# Reshaping a minibinder for a Capnocytophaga helix-turn-helix protein

Target, a DNA-binding helix-turn-helix protein from Capnocytophaga (possibly one domain of it): MKLRIKEVQQKKEVKNVDIANNLGMSPQMIAYYHTGDRTPTFATLEKIAEYLQCNALELLTPPEGFTHFYDEQGRWLGIVRKYPYQDKEADALQQKEQYEQDKKEE

Starting binder, 83 residues: DFDIEEILRVISKITDGKPELVKLTKKGLVIALSDKKYFKKVRRELKKLGVKVRAIVTFPVKPGKSPEEYYREAYRKLKKAFQ

Modelled complex:
Amino acid sequence: MKLRIKEVQQKKEVKNVDIANNLGMSPQMIAYYHTGDRTPTFATLEKIAEYLQCNALELLTPPEGFTHFYDEQGRWLGIVRKYPYQDKEADALQQKEQYEQDKKEE
Amino acid sequence: DFDIEEILRVISKITDGKPELVKLTKKGLVIALSDKKYFKKVRRELKKLGVKVRAIVTFPVKPGKSPEEYYREAYRKLKKAFQ
Repeated sequence: MKLRIKEVQQKKEVKNVDIANNLGMSPQMIAYYHTGDRTPTFATLEKIAEYLQCNALELLTPPEGFTHFYDEQGRWLGIVRKYPYQDKEADALQQKEQYEQDKKEE
Repeated sequence: DFDIEEILRVISKITDGKPELVKLTKKGLVIALSDKKYFKKVRRELKKLGVKVRAIVTFPVKPGKSPEEYYREAYRKLKKAFQ
């Protein structure tokens, strides 16, 4: 799974050396996490998230079919399953609404 | 150890691909699902994975709501349950 540590740390204006010093590791190890040459354990990821003041799940790229969900202020709310319109009841209602709209425009 | 992809897909398999929202807290995973009928099996399967579940709430799918509106409301219910 790809990591989002670089993206999050850049937004918070945190350098590799700052993370590395807090965790007692070299800045090169942080660079390896960014390139994917090394993968942190989840426990290490939790420590990085704590330092960055974010959720550990926020540092992960969600697998296919899922996405990070944010509020209007850009605050991370959780990982969600993409596109709940696959529900048959929701699909049927959406089709009905489209049909009624087309009918009015004619 | 902690495999979020496995967790997300286990939940999605139990719910037959219906909406789910997950967030990790210090006291465990918090989850919003579309129907209460999924709660026991989700708790059981996540326990088998060694995952601590703090809470699961239900937020039924509402026709005519965008995915963004649905998940925003589900999150509000989830947050309210832990205040």

The site combines a nonpolar patch, including target Phe42, Leu57, Leu60 and Pro63, with strands carrying target Phe66, Phe69 and Leu77 through Arg81. The binder's first helix lies on the patch, its first strand pairs with the backbone of target Ile79 and Arg81, and its third helix covers target Phe69, Leu77 and Val80.

All structures and outcomes here are computed predictions, not laboratory measurements. Each step mutates the template, meaning the best binder so far, and is compared with it.

## Step 1: Glu5Leu

What happens when leucine replaces a glutamate in the first helix?

Prediction: The variant comes out far behind. Glu5 rests against target Pro63, whereas with leucine the binder has no reliable placement. Leucine would seem a reasonable neighbour for proline, so that contact does not explain the drop.

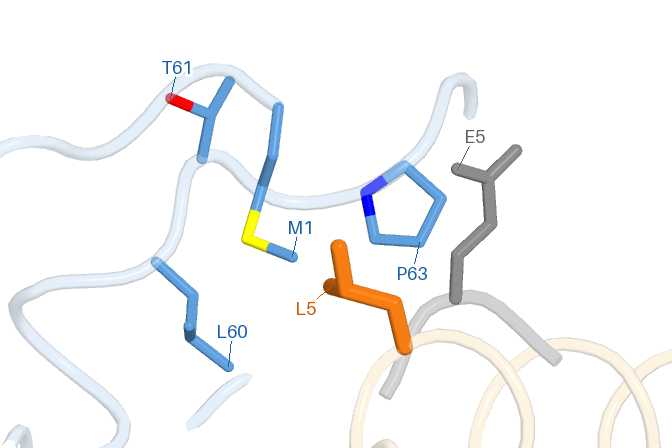
Glu5Leu, with the old side chain gray, the new one orange, and target Met1, Leu60, Thr61 and Pro63 blue. Dashes in these pictures mark polar contacts in a single prediction; only those that persist from model to model count as bonds in the text.

## Step 2: Tyr75Met + Lys79Asp

How does the third helix take a lost ring and a reversed charge?

Prediction: It is a tie, and the template stays. Methionine covers target Leu77 as tyrosine does, suggesting that the ring is optional. Asp79 removes a positive charge near target Arg75 but finds no lasting partner.

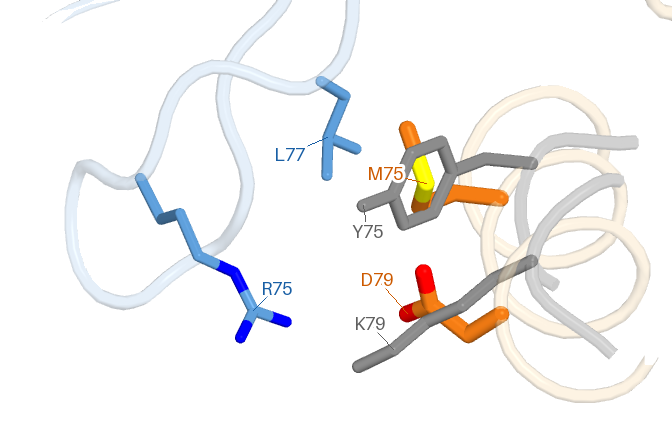
Tyr75Met + Lys79Asp beside target Arg75 and Leu77.

## Step 3: Arg9Glu + Val61Gly

What if a first-helix charge flips and a loop valine becomes glycine?

Prediction: The pair comes out level and is set aside. Arg9's hydrogen bond to the backbone of target Glu64 disappears and the binder shifts, so that bond appears dispensable. Position 61 has no stable contact with the target in either form.

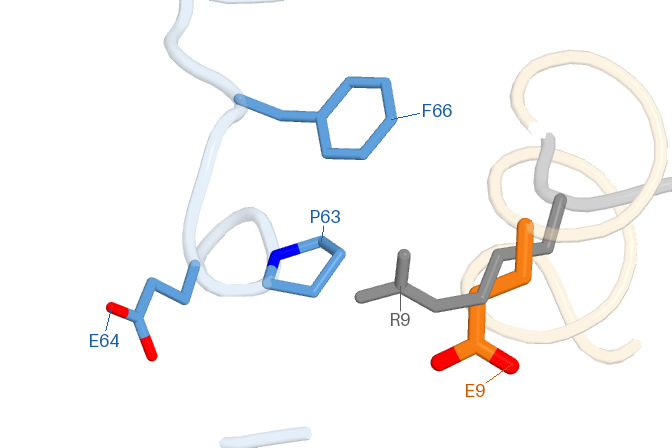
Arg9Glu near target Pro63, Glu64 and Phe66.

## Step 4: Pro67Arg

How does arginine fare in place of a third-helix proline?

Prediction: This design falls far behind. Pro67 sits against target Tyr83, and with arginine the complex cannot be modelled confidently. A long, charged side chain may fit poorly where a compact, nonpolar one meets the aromatic ring.

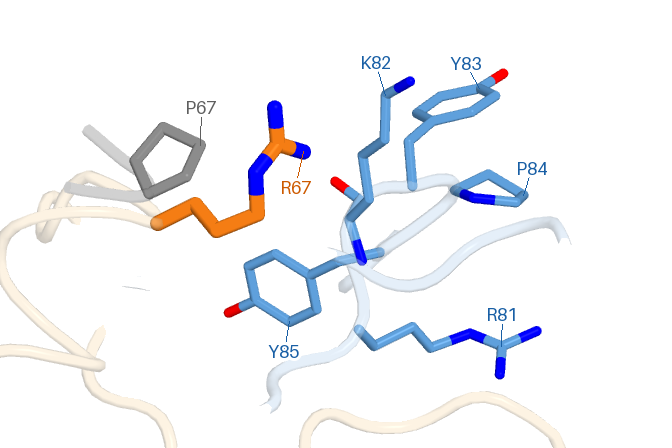
Pro67Arg with target Arg81 through Tyr85.

## Step 5: Pro67Val + Tyr75Leu

What about valine there, with leucine farther along the helix?

Prediction: The variant draws even, leaving the template unchanged. Val67 keeps the contact with target Tyr83, and Leu75 the one with target Leu77. Proline itself is evidently not required, and nonpolar surface of a suitable size seems enough at both positions.

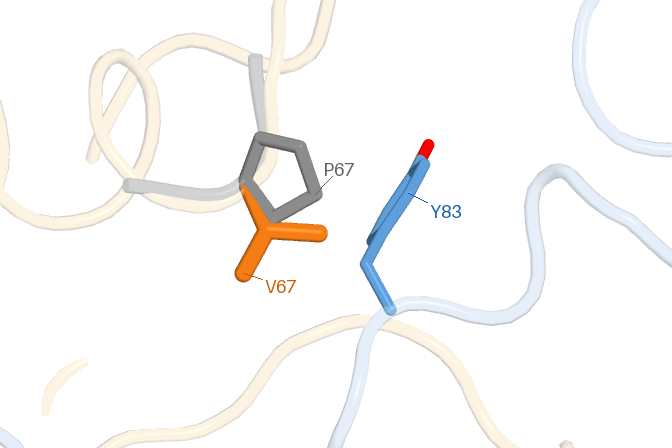
Pro67Val beside target Tyr83, with the old binder overlaid on the new pose.

## Step 6: Lys18Gly + Lys23His

What comes of replacing a loop lysine and a first-strand lysine?

Prediction: The pair comes out ahead and enters the template. Lys18's salt bridge to target Asp87 goes, and glycine only grazes target Phe66 and Arg81. His23 lies against target Trp76 as lysine does, while adding a hydrogen bond to the backbone of target Leu77.

Elsewhere, binder Glu5 reaches target Met1, Pro19 replaces Glu20 against target Phe66, and Asp16's backbone takes over from Ser12 in bonding to target Arg81. Binder Leu8 leaves target Ile79. Histidine's new bond or a more pliable loop could help, but neither mutation is tested alone.

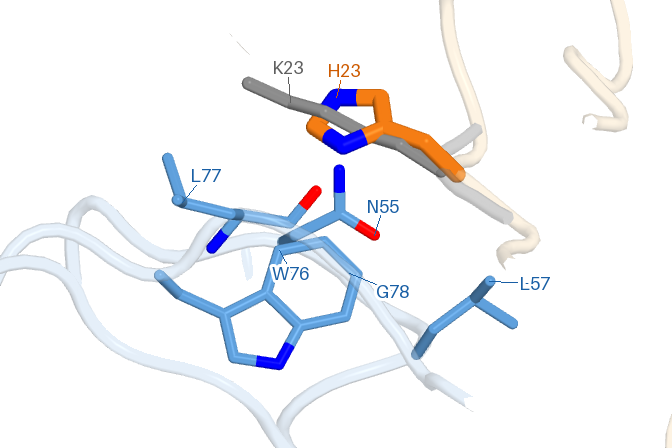
Lys23His among target Asn55, Leu57, Trp76, Leu77 and Gly78.

## Step 7: Glu5Asp

What does a shorter acid do at position 5?

Prediction: The standing is about the same, so glutamate stays. Glu5 leans on target Met1 and Pro63, which aspartate hardly reaches. Close packing here appears to contribute little.

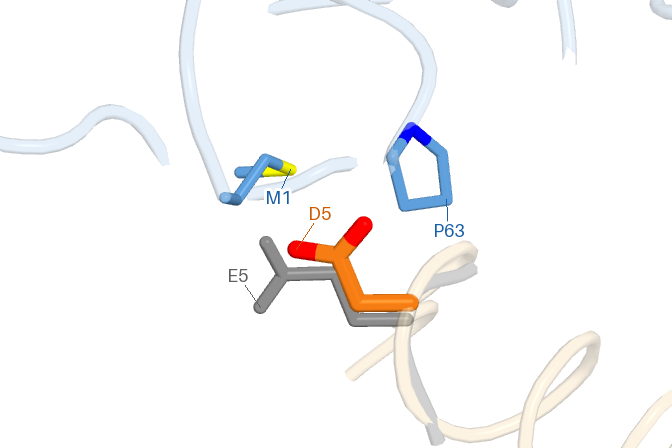
Glu5Asp beside target Met1 and Pro63.

## Step 8: Leu21Asp + Arg72Asp

How do aspartates fare in the first strand and third helix?

Prediction: Together they land far behind. In the template, Leu21 touches target Val80 and binder Arg72 forms a salt bridge with target Glu72; the variant has no dependable bound arrangement. Burying a charge at 21 or setting acid against acid at 72 could be responsible, and this step cannot separate them.

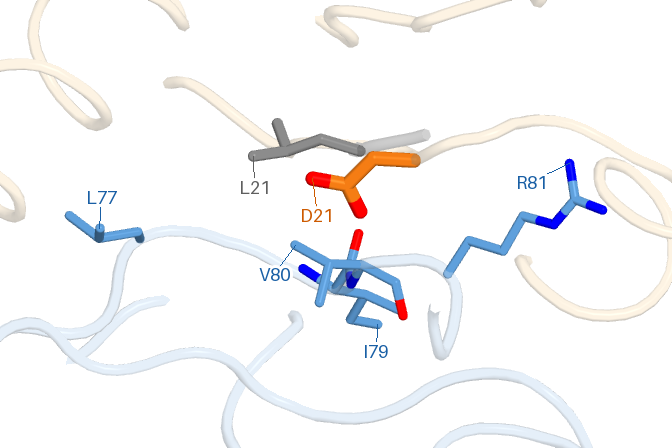
Leu21Asp near target Leu77, Ile79, Val80 and Arg81, with the variant overlaid on the template's pose.

## Step 9: Glu5Phe

What if position 5 carries an aromatic ring?

Prediction: The design finishes level and is not kept. Phenylalanine meets target Met1 and Pro63 just as glutamate does, while binder Ile4 loses target Met1. This template tolerates a nonpolar residue here, so leucine's result on the starting binder implies no general need for charge.

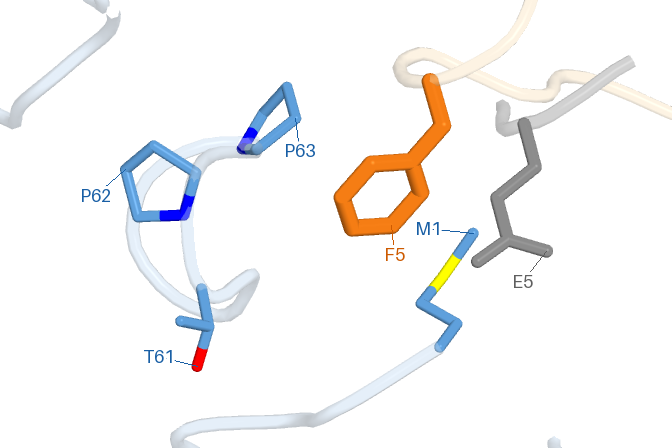
Glu5Phe with target Met1, Thr61, Pro62 and Pro63.

## Step 10: Glu68Asp + Arg72Lys

What follows from two charge-preserving swaps in the third helix?

Prediction: Neither design pulls ahead, and the template holds. Glu68 sits near the like charge of target Glu72, whereas Asp68 merely brushes target Phe69. Lys72 still touches target Glu72, but without the salt bridge. Lost repulsion and lost attraction may cancel, or both may be minor.

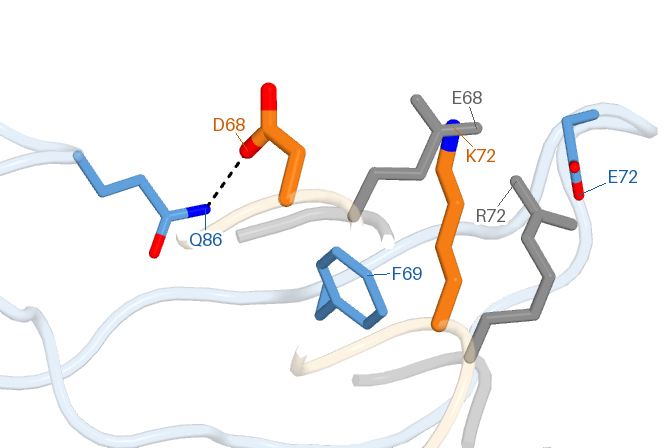
Glu68Asp + Arg72Lys near target Phe69, Glu72 and Gln86.

## Step 11: Phe2Tyr + Arg72Lys

And if that lysine comes with a tyrosine in the opening loop?

Prediction: The result is another tie, with neither mutation retained. Tyr2 keeps phenylalanine's contact with target Phe42 but not with target Leu57, and this time Lys72 preserves the salt bridge to target Glu72. Binder Glu5 and Val22 slip off target Pro63 and Ile79, respectively, at no evident cost.

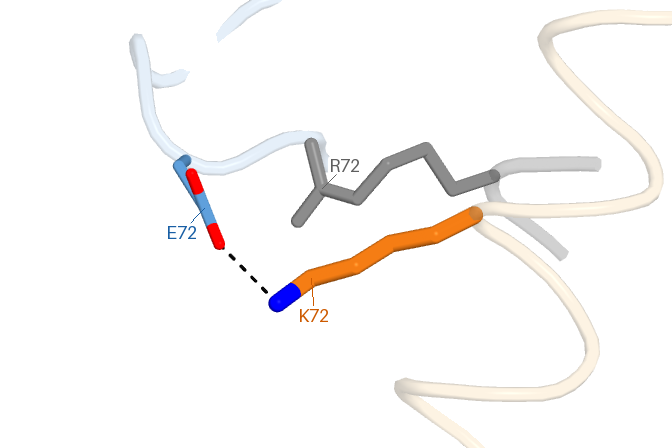
Arg72Lys beside target Glu72.

## Step 12: Glu5Asp + Tyr75Phe

What happens when aspartate returns at 5 and the third helix loses a hydroxyl at 75?

Prediction: The variant runs even with the template, which remains. Asp5 again pulls back from target Met1 and Pro63, while Phe75 still covers target Leu77. Methionine, leucine and phenylalanine all maintain this contact, suggesting that it mainly needs nonpolar bulk.

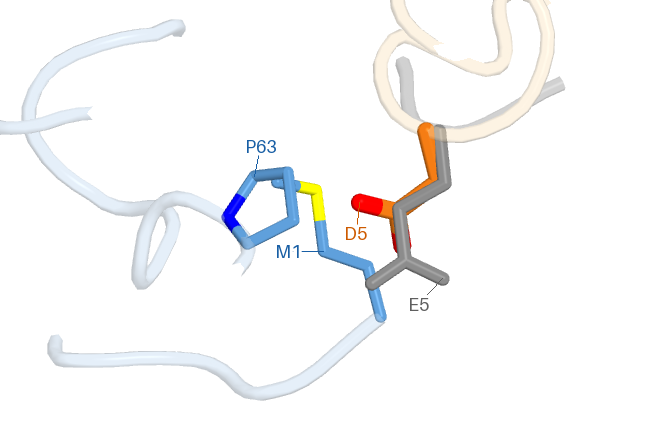
Glu5Asp next to target Met1 and Pro63.

## Step 13: Leu21Asp

What does the first-strand aspartate do by itself?

Prediction: It comes out far behind. With leucine gone from target Val80, the binder again lacks a credible placement, even though Arg72 is intact. This mutation alone is enough for a drop like that in step 8, probably because a carboxylate must shed water to sit on a nonpolar surface.

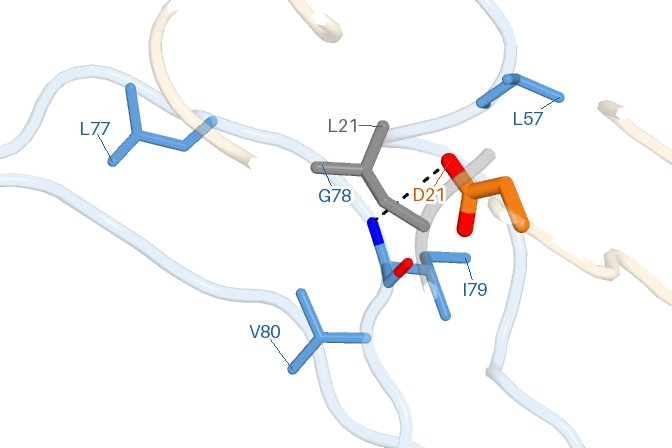
Leu21Asp with target Leu57 and Leu77 through Val80.

## Step 14: Thr15Ser

What is the effect of removing a methyl group from the first helix?

Prediction: Serine comes out ahead and joins the template. Neither residue contacts the target steadily, so the effect is presumably indirect. Binder Leu8 regains target Ile79, and binder Glu68 and Arg72 settle onto target Phe69. Meanwhile, target Arg81 loses its bond to Asp16's backbone and its salt bridge to Glu20, and binder Pro19 leaves target Phe66. Closer helix packing may outweigh these losses.

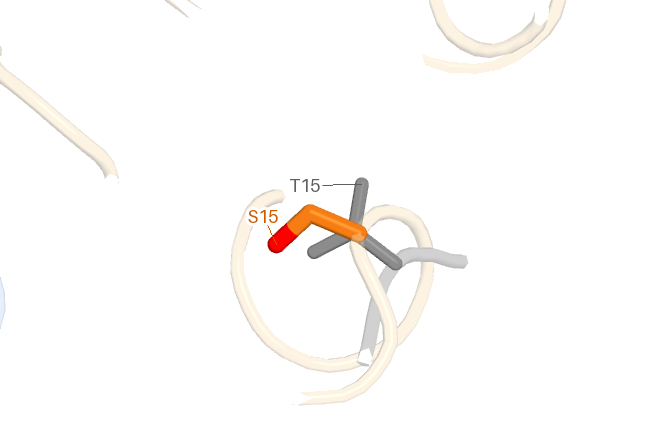
Thr15Ser, with the old binder overlaid on the new pose and no target residue near enough to draw.

## Step 15: Tyr38Gln + Tyr71Phe

What if tyrosines in the second and third helices are replaced?

Prediction: The pair comes out behind. Position 38 has no lasting target contact either way. Phe71 stays on target Phe69 and Val80 but cannot make tyrosine's hydrogen bond to the backbone of target Arg81. The binder shifts, reversing the contact changes of step 14. The missing hydroxyl is a plausible cause, though Gln38 may contribute.

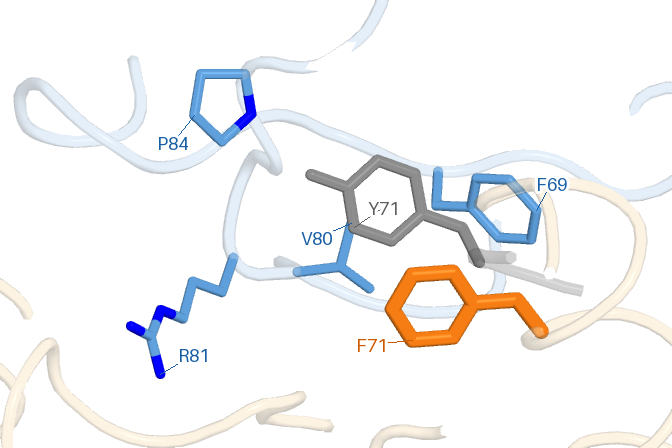
Tyr71Phe among target Phe69, Val80, Arg81 and Pro84.

## Step 16: Glu20Val + Leu21Met

How do valine and methionine fare side by side in the first strand?

Prediction: They move the design ahead, and both pass into the template. Val20 gives up glutamate's packing against target Phe66 and Arg81 but keeps the backbone pairing with the latter. Met21 retains target Val80 and also reaches target Phe69. Binder Val22 gains packing on target Ile79 as Leu8 loses it, and His23 adds a hydrogen bond to target Asn55. Valine's preference for strands and methionine's reach may both help, but their shares are unknown.

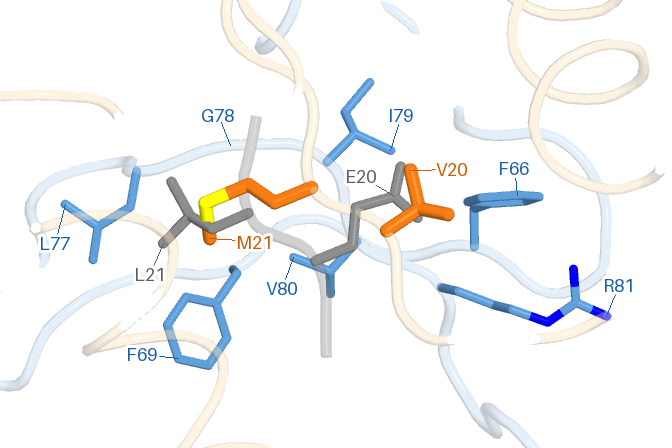
Glu20Val + Leu21Met with target Phe66, Phe69 and Leu77 through Arg81.

## Step 17: Ile4Leu + Phe39Glu

What results from a leucine in the first helix and an acid in the second?

Prediction: The two designs come out level, so the template stands. Leu4 adds target Pro63 and Ile79 to the existing contact with target Leu60, while position 39 has no regular partner on the target. Binder Met21 gains target Leu77, but hydrogen bonds from Ser12 to target Arg81 and from Gly17 to target Tyr85 vanish, perhaps offsetting the extra packing.

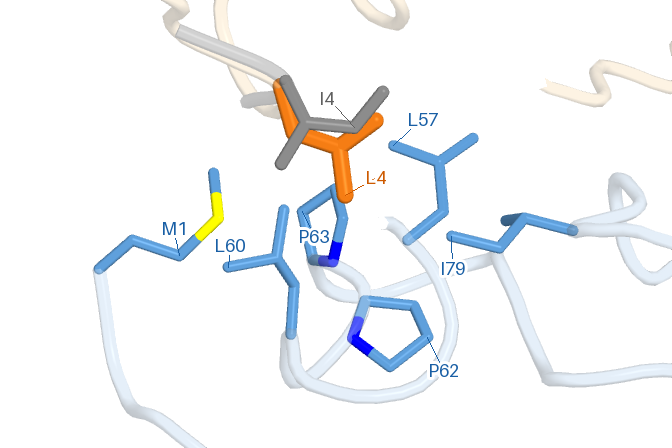
Ile4Leu among target Met1, Leu57, Leu60, Pro62, Pro63 and Ile79.

## Step 18: Tyr71Met

How does a flexible, nonpolar side chain do at position 71 of the third helix?

Prediction: Methionine falls behind. It preserves the contacts with target Phe69 and Val80 but lacks the hydrogen bond to target Arg81's backbone. As the binder shifts, Met21 gains target Leu77, while Gly17 and Pro19 lose their hold on the target's Pro84–Tyr85 loop. Together with step 15, this suggests that tyrosine's hydroxyl helps position the binder.

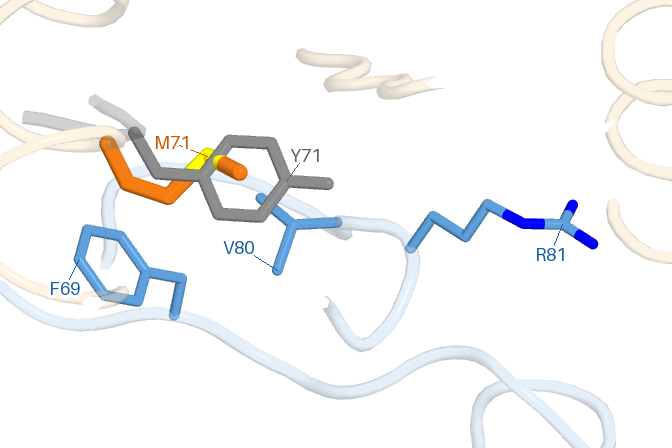
Tyr71Met near target Phe69, Val80 and Arg81, with the old binder overlaid on the new pose.

## Thr15Ser + Lys18Gly + Glu20Val + Leu21Met + Lys23His

The template from step 16 is the best overall. It comes out far ahead of the starting binder in the prediction, with a confidently modelled interface.

Its sequence: DFDIEEILRVISKISDGGPVMVHLTKKGLVIALSDKKYFKKVRRELKKLGVKVRAIVTFPVKPGKSPEEYYREAYRKLKKAFQ

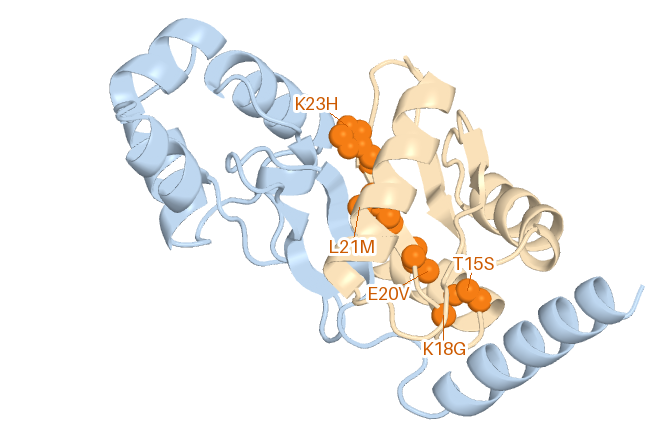
The whole final complex, with the target pale blue, the binder pale orange and side chains that differ from the start as orange spheres.

## What does this target want from a binder?

The predictions favor a strand whose positions 20 and 22 pair with the backbone of target Arg81 and Ile79. Position 21 needs a nonpolar side chain over target Val80, and does best as methionine alongside Val20. Histidine at 23, introduced with Gly18, offers both packing and hydrogen bonds, and serine is preferred to threonine at 15.

Around the strand, nonpolar binder residues 2, 4, 8 and 24 cover the target's hydrophobic patch. Tyrosine is favored at 71, where it combines a ring against target Phe69 and Val80 with a bond to the target backbone, while 75 accepts several nonpolar side chains.

The predictions disfavor aspartate at 21, replacing Tyr71 with a purely nonpolar residue and, at least on the starting binder, arginine at 67 or leucine at 5. The tested swaps among charged residues at 9, 68, 72 and 79 bring no predicted gain.